# Reading a nanobody interface one edit at a time

The target is a rhodanese-related sulfurtransferase from Flavobacteriales.

Target sequence: MKSLSELINDPATHLIDVREPYEVDEVSVDGAENIPMGDVADELEKFKSMEGNIVVFCRSGGRSASVMQFLQQNGVENVTNGGGYADVQAHQK

Starting nanobody, numbered sequentially along its chain: QVQLQESGGGLVQAGGSLRLSCAASGFSIKRYFMGWYRQAPGKEREFVAAINRLGSTDYADSVKGRFTISRDNAKNTVYLQMNSLKPEDTAVYYCAAGLDEDPDDIDYWGQGTQVTVSS

Here is the predicted structure of the unmutated complex.
């Protein structure tokens, strides 16, 4: 089982920022795709098509915890809550 | 500018029902955690119900099984269906929107609508 640090630094991992676009405009995480939480249900097929591990994160981990639960309930099992964007950045090498 | 405008309040007999509406303008509720709070005379504002962007709901114990929060993103509106009303439900009801999923950290408030439940 990979640690969060190993997941975040694996180039095959999908880093997904579920914050709003204006938040990402203020501070972005290198290598992350922005899929705002309000759009996640509409993007479910996109998540299902992702091969490899998925790390979801937001400002502090609350939004991304809800996203992780929703995705897991809908058959996307390879999802980990990465917490806040600053925590993800702190892991990045 | 952001506005939240409640409607549907009024006077109702105990055991009755009301449906509150909260229409948002200046932003899309699709982007927000939405909630209802209430304040009775002489009391602090208290949490009633919330619904997150993915449809997951949470309720205060005092209203569970009687109240239902819902959202209609297409109409940019949040609802509170209140059934089996009690005099203790008498309060001003406020719609709220938050960016984070923290019911103690609200970014926007409505003006409030009065609900009065007579015995």
């Amino acid at each position: 089982m990979k640690s969060l640090s190993e997941l975040i630094n694996d180039p095959a991992t999908h880093l997904i920022d579920v914050r709003e676009p204006y938040e990402v405009d203020e501070v972005s995480v290198d290598g992350a795709e922005n899929i705002p939480m309000g759009d996640v249900a509409d993007e479910l097929e996109k998540f299902k098509s992702m091969e490899g591990n998925i790390v979801v994160f937001c400002r502090s981990g609350g939004r991304s915890a809800s996203v992780m639960q929703f995705l897991q309930q809908n058959g996307v099992e390879n999802v980990t809550n990465g917490g806040g964007y600053a925590d993800v950045q702190a892991h990045q090498k | 500018q952001v506005q939240l405008q409640e409607s549907g309040g009024g006077l109702v007999q105990a055991g009755g029902s009301l449906r509150l509406s909260c229409a948002a303008s200046g932003f899309s509720i699709k982007r927000y955690f939405m909630g209802w709070y209430r304040q009775a005379p002489g009391k602090e504002r208290e949490f009633v119900a919330a619904i997150n962007r993915l449809g997951s709901t949470d309720y205060a114990d005092s209203v569970k099984g009687r109240f239902t929060i819902s959202r209609d993103n297409a109409k940019n509106t949040v609802y509170l269906q209140m059934n089996s009303l009690k005099p203790e439900d008498t309060a001003v009801y406020y719609c709220a929107a938050g960016l984070d999923e923290d019911p103690d950290d609200i970014d926007y408030w409505g003006q409030g609508t009065q609900v009065t439940v007579s015995s």

All structures and binding outcomes described here are computed predictions, not measurements.

## CDR1 and CDR2 around target G38

What does K30->S do to the starting design? Binder K30, in CDR1, rests against target G38 and forms salt bridges with target D39 and D42.

Result: The edit is expected to reduce affinity greatly, and the starting design stays. The mutant has no reliable bound pose, so its contacts cannot be read. Serine is short and neutral, and probably cannot replace a lysine that reaches two carboxylates.

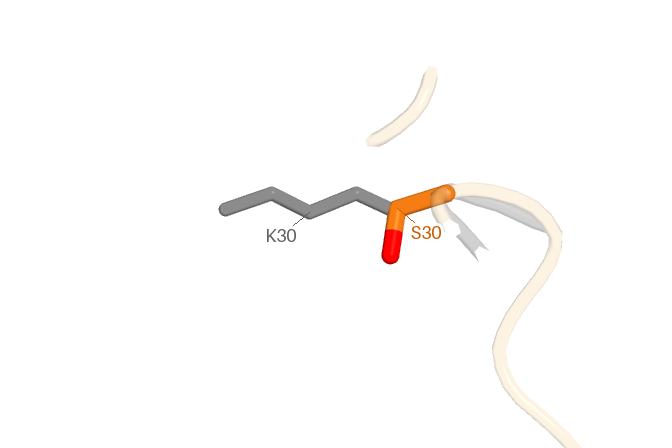
K30->S, with the old binder laid onto the new pose, the old side chain gray and the new one orange; target residues, blue in close-ups, are too distant to be drawn here. Throughout, dashed lines are the polar contacts of just the one model drawn; some don't hold up in repeat predictions, and the text doesn't count them.

How does R53->L fare in CDR2? Binder R53 lies against target M37 and G38, with its positive charge close to that of target R63.

Result: Affinity is expected to fall, and the edit is dropped. The mutant cannot be placed on the target with confidence. Removing a charge from beside a like charge might seem helpful, but arginine's reach and polar tip appear to be worth more than any repulsion costs.

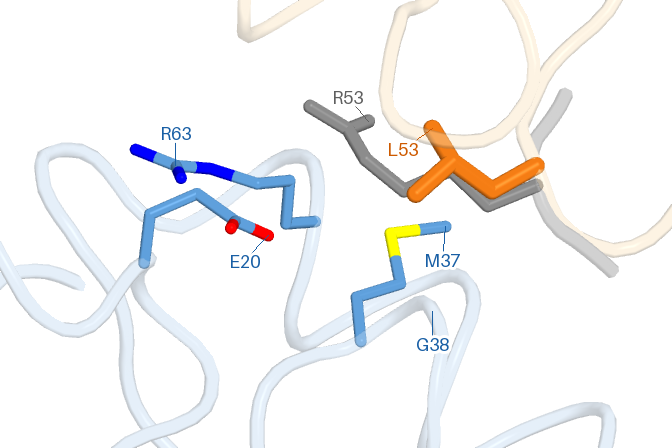
R53->L, shown with target E20, M37, G38 and R63.

What about an aromatic ring at that position, R53->F? The arginine it replaces covers target M37 and G38.

Result: A large reduction in affinity is expected, so R53 stays. No dependable pose emerges. Phenylalanine offers a broad nonpolar face but no charge or hydrogen-bond donors, which suggests that bulk alone does not satisfy this site.

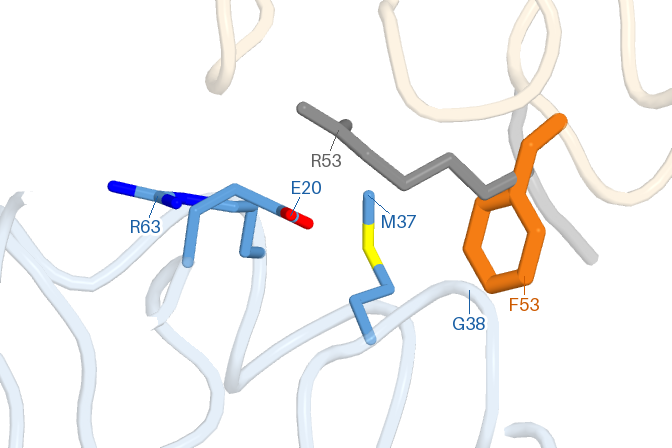
R53->F beside target E20, M37, G38 and R63.

## CDR3 near target R63, and the edge of CDR1

What follows from D100->E, which lengthens an acidic side chain in CDR3 by one carbon? Binder D100 forms a salt bridge with target R63.

Result: This edit is expected to enhance affinity, and the mutant becomes the best design so far. Binder E100 lies against both R59 and R63 of the target and forms a salt bridge with each. The added length probably lets one carboxylate serve two arginines. Elsewhere, binder R53 gains a salt bridge with target E20, which may also contribute.

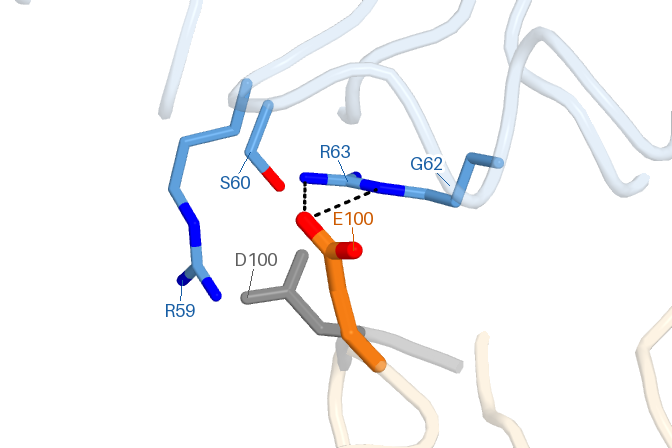
D100->E among target R59, S60, G62 and R63.

What happens with Y32->R? Binder Y32 belongs to CDR1 and makes no lasting contact with the target.

Result: Enhanced affinity is expected, so R32 joins E100 in the best design so far. The arginine makes no lasting target contact either, and its neighbour, binder R31, loses a salt bridge with target E20. The contacts do not explain this gain.

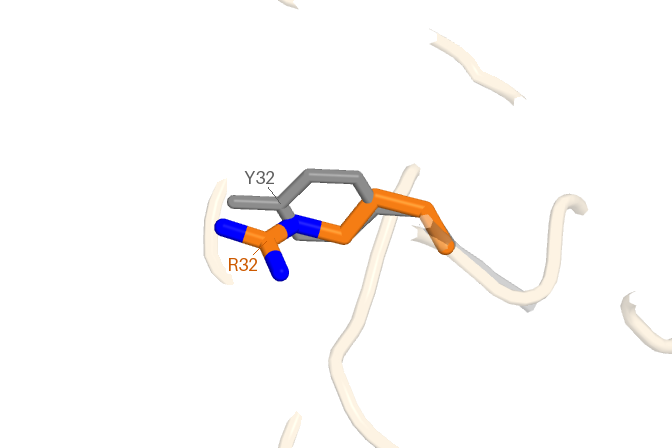
Y32->R, with no target residue near enough to be drawn.

## The leucines of CDR2 and CDR3

How does the target respond to a change of branching, L54->I? Binder L54, in CDR2, sits on a hydrophobic patch formed by target M37, V67 and F70.

Result: The swap is expected to reduce affinity, and L54 is kept. Binder I54 still touches target M37 and F70, but meets S66 in place of V67. Binder R31 regains its salt bridge with target E20, without rescuing the mutant. Isoleucine branches closer to the backbone and probably fills the patch less well.

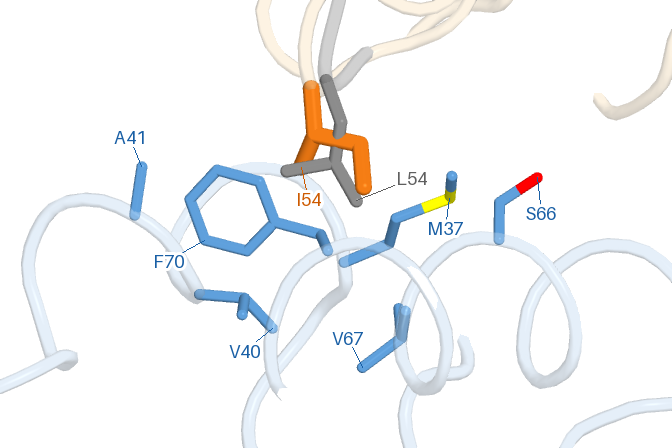
L54->I with target M37, V40, A41, S66, V67 and F70.

What does the same exchange do in CDR3, as L99->I? In the best design so far, binder L99 leans on target E23 and R63.

Result: Lower affinity is expected, so the leucine remains. Binder I99 touches target Y22 and gives up both earlier partners. Long charged side chains have nonpolar stems, and leucine's shape may be better suited to resting against them.

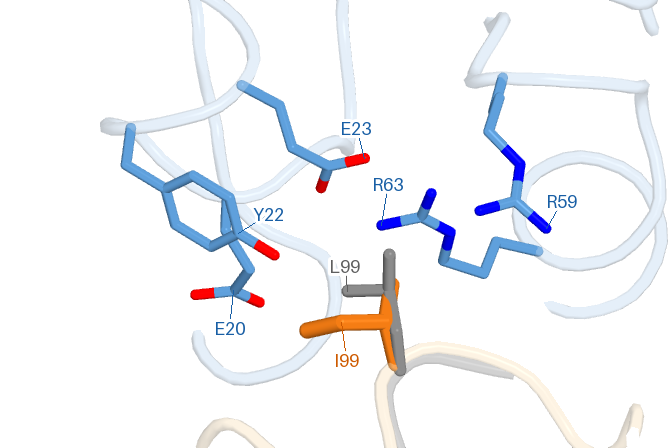
L99->I near target E20, Y22, E23, R59 and R63.

What comes of L54->N, which puts in a polar side chain of similar shape? Binder L54 contacts target M37, V67 and F70.

Result: Affinity is expected to drop sharply, and the edit is set aside. The mutant has no trustworthy pose. An amide sheds water at a cost, and these nonpolar target side chains probably offer little hydrogen bonding in return.

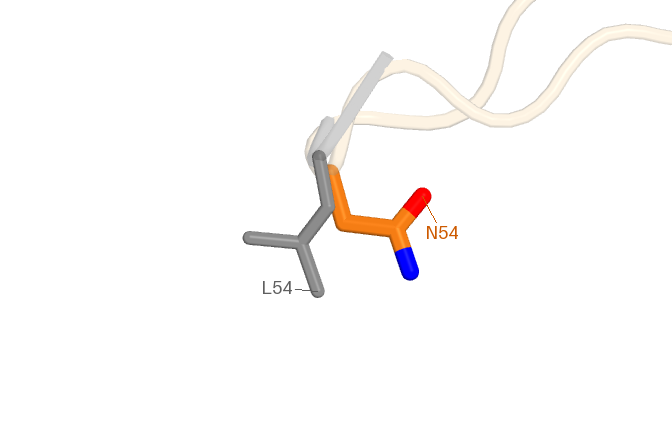
L54->N, with the old binder laid onto the new pose and no target residue close enough to be drawn.

## CDR1 and CDR2 along target E20, M37 and D39

How does K30->Y compare with the best design so far? Here binder K30 touches target G38 and D39 and pairs its charge with target D39 and D42.

Result: The tyrosine is expected to reduce affinity greatly, so K30 stays. No bound arrangement can be assigned with confidence. A small and a large neutral residue both fare badly here, which points to the positive charge as the likely requirement.

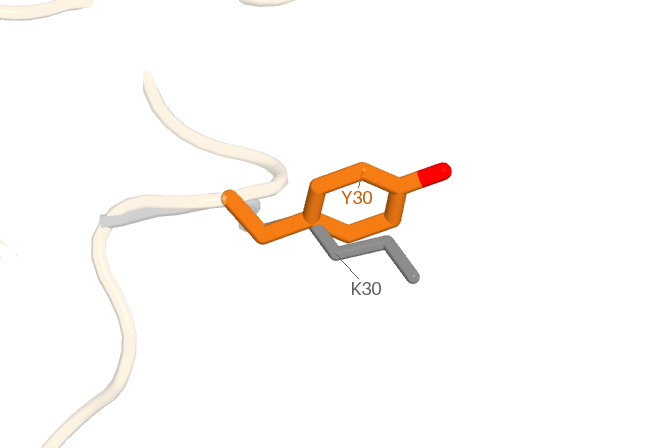
K30->Y, with the old binder overlaid on the new pose and no target residue within drawing distance.

What is the effect of R53->Y, a ring with a polar tip? Binder R53 now forms a salt bridge with target E20, while still lying on target M37 and G38, near target R63.

Result: A large loss of affinity is expected, and the mutant is not carried forward. Binder Y53 contacts target M37, G38 and R63, but the bridge to E20 is gone, and binder L99 loses its contact with target R63. The ring's packing apparently cannot make up for these losses.

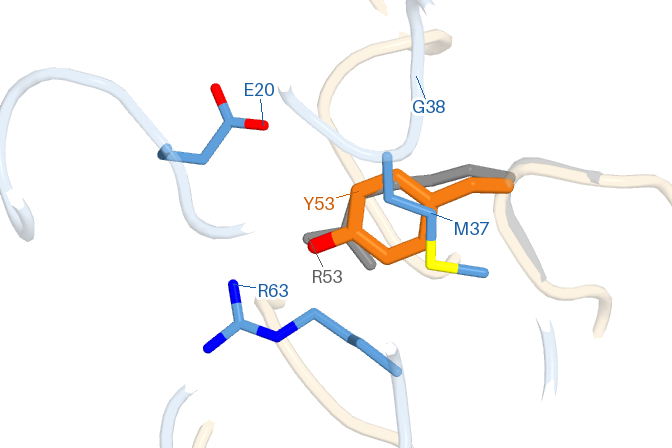
R53->Y, drawn with target E20, M37, G38 and R63.

What does R31->N change in CDR1? Binder R31 rests on target E20 and forms a salt bridge with target D39.

Result: This edit is expected to reduce affinity and is not kept. Binder N31 only grazes target E20, G38 and D39. Asparagine is probably too small to make firm contact across this stretch of surface.

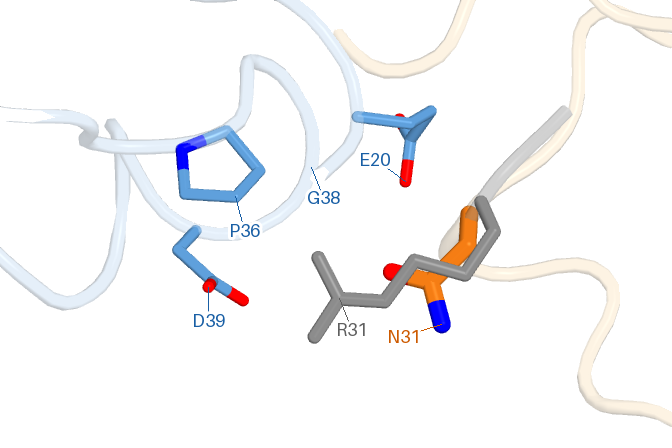
R31->N alongside target E20, P36, G38 and D39.

How does a branched hydrophobic residue behave in R53->I? Binder R53 pairs with target E20 and covers target M37 and G38.

Result: Affinity is expected to be much reduced, and R53 is retained. The mutant's position on the target is uncertain. Leucine, phenylalanine, tyrosine and isoleucine all fall short, suggesting that the site prefers a long stem ending in a positive charge.

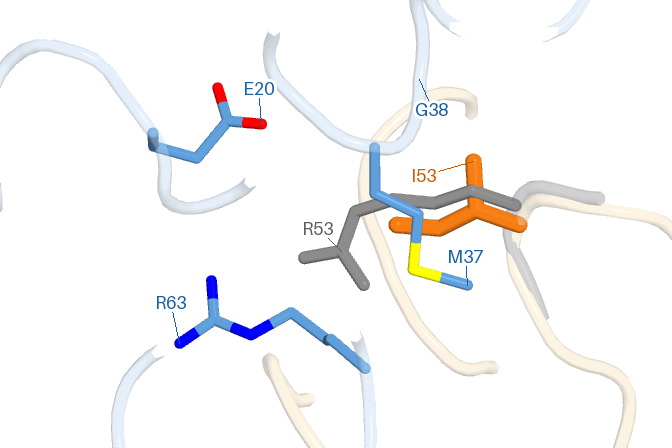
R53->I in the vicinity of target E20, M37, G38 and R63.

What happens when R31->K exchanges one positive residue for another? Binder R31 touches target E20 and pairs with target D39.

Result: Although it keeps the charge, the edit is expected to reduce affinity greatly, and it is discarded. There is no reliable pose to inspect. Charge alone seems insufficient at this position, and lysine may lack the contact surface that arginine's broad, flat end provides.

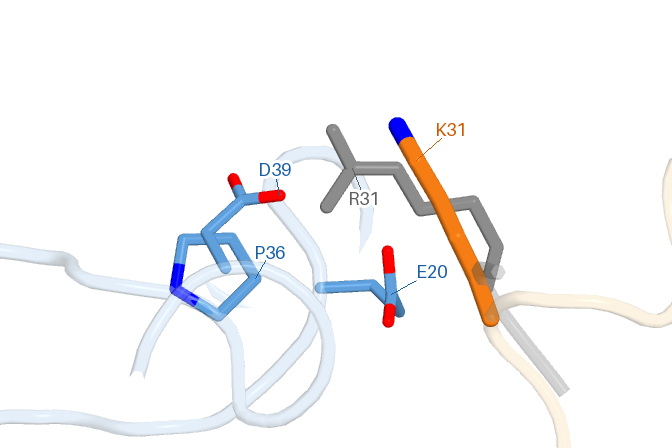
R31->K with target E20, P36 and D39.

Where does L54->S lead? It puts a small polar residue in place of the binder leucine that meets target M37, V67 and F70.

Result: Far lower affinity is expected, leaving the best design so far unchanged. The mutant settles into no convincing pose. Serine probably leaves the hydrophobic patch uncovered. Both polar replacements fare worse than isoleucine, consistent with a need for nonpolar surface first and the appropriate shape second.

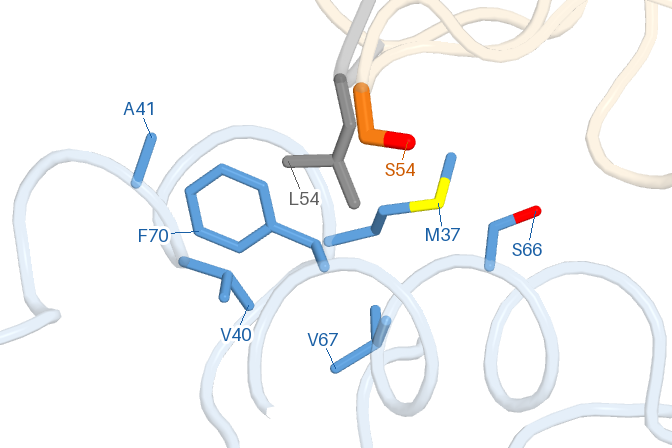
L54->S, shown with target M37, V40, A41, S66, V67 and F70.

How does an aromatic side chain fare in R31->Y? Binder R31 lies against target E20 and holds a salt bridge with target D39.

Result: The edit is expected to enhance affinity, and this mutant, which also carries R32 and E100, becomes the best design so far. Binder Y31 lies across target P36, G38 and D39 and forms a hydrogen bond with D39. Proline and the exposed backbone at a glycine can make a good seat for a ring. A large, flat group that donates a hydrogen bond seems to matter more than charge, which would also account for the asparagine and lysine results.

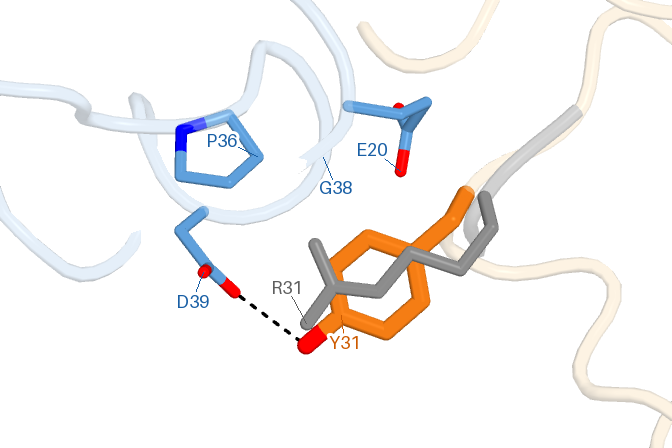
R31->Y beside target E20, P36, G38 and D39.

## The margins of CDR2 and CDR1

What does removing a negative charge do in D58->N? Binder D58, in CDR2, has no steady partner on the target.

Result: Affinity is expected to stay about the same, and the edit is not adopted. Binder N58 has no steady target partner either, so the charge here probably matters little to the interface.

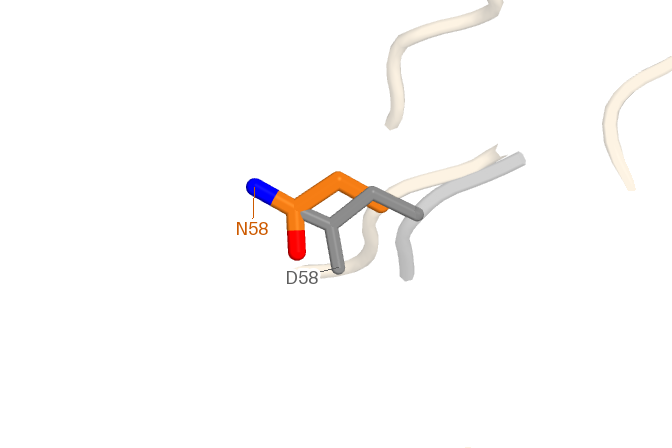
D58->N, with no target residue close enough to appear.

What is the effect of F33->I in CDR1? Binder F33 makes no persistent contact with the target.

Result: Little change in affinity is expected, and F33 stays. Binder I33 also makes no persistent target contact. Binder E100 loses its salt bridge with target R59 at no evident cost, a reason for caution in crediting that bridge alone for the gain from D100->E.

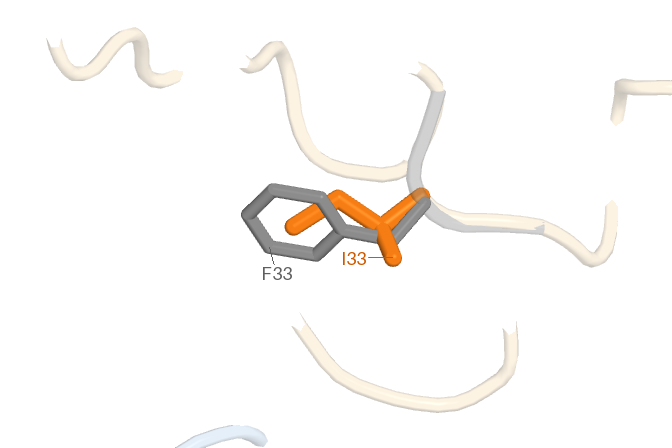
F33->I, with no target residue near enough to be shown.

## The interface as a whole

The best design overall carries R31->Y/Y32->R/D100->E. Together, these edits are expected to enhance affinity greatly over the starting design.

Final nanobody sequence: QVQLQESGGGLVQAGGSLRLSCAASGFSIKYRFMGWYRQAPGKEREFVAAINRLGSTDYADSVKGRFTISRDNAKNTVYLQMNSLKPEDTAVYYCAAGLEEDPDDIDYWGQGTQVTVSS

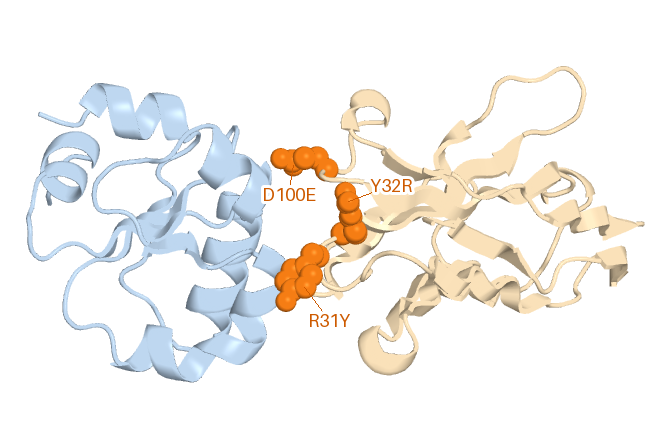
The whole final complex, with the target pale blue, the binder pale orange and the side chains that differ from the start as orange spheres.

In CDR1, the predictions favor a long, positive side chain at binder position 30, where lysine pairs with target D39 and D42. Next to it they favor Y31, whose ring covers target P36 and G38 and which hydrogen-bonds to target D39. Binder R32 is also preferred to tyrosine, for reasons the contacts do not reveal.

In CDR2, they favor binder R53, which spans target M37 and G38 and reaches target E20 despite the like charge nearby, and binder L54 on the hydrophobic patch of target M37, V67 and F70. In CDR3, they favor binder L99 against target E23 and R63, and the longer acid, E100, facing target R59 and R63. The final model also has binder N52 touching target M37 and hydrogen-bonding to target S66, and binder D105 pairing with target R59, though no mutant tests either position.

The predictions argue against neutral residues at binder positions 30 and 53, polar residues at 54, and asparagine or lysine at 31. They also disfavor isoleucine at 54 and 99, where even a shift in branching is expected to cost affinity.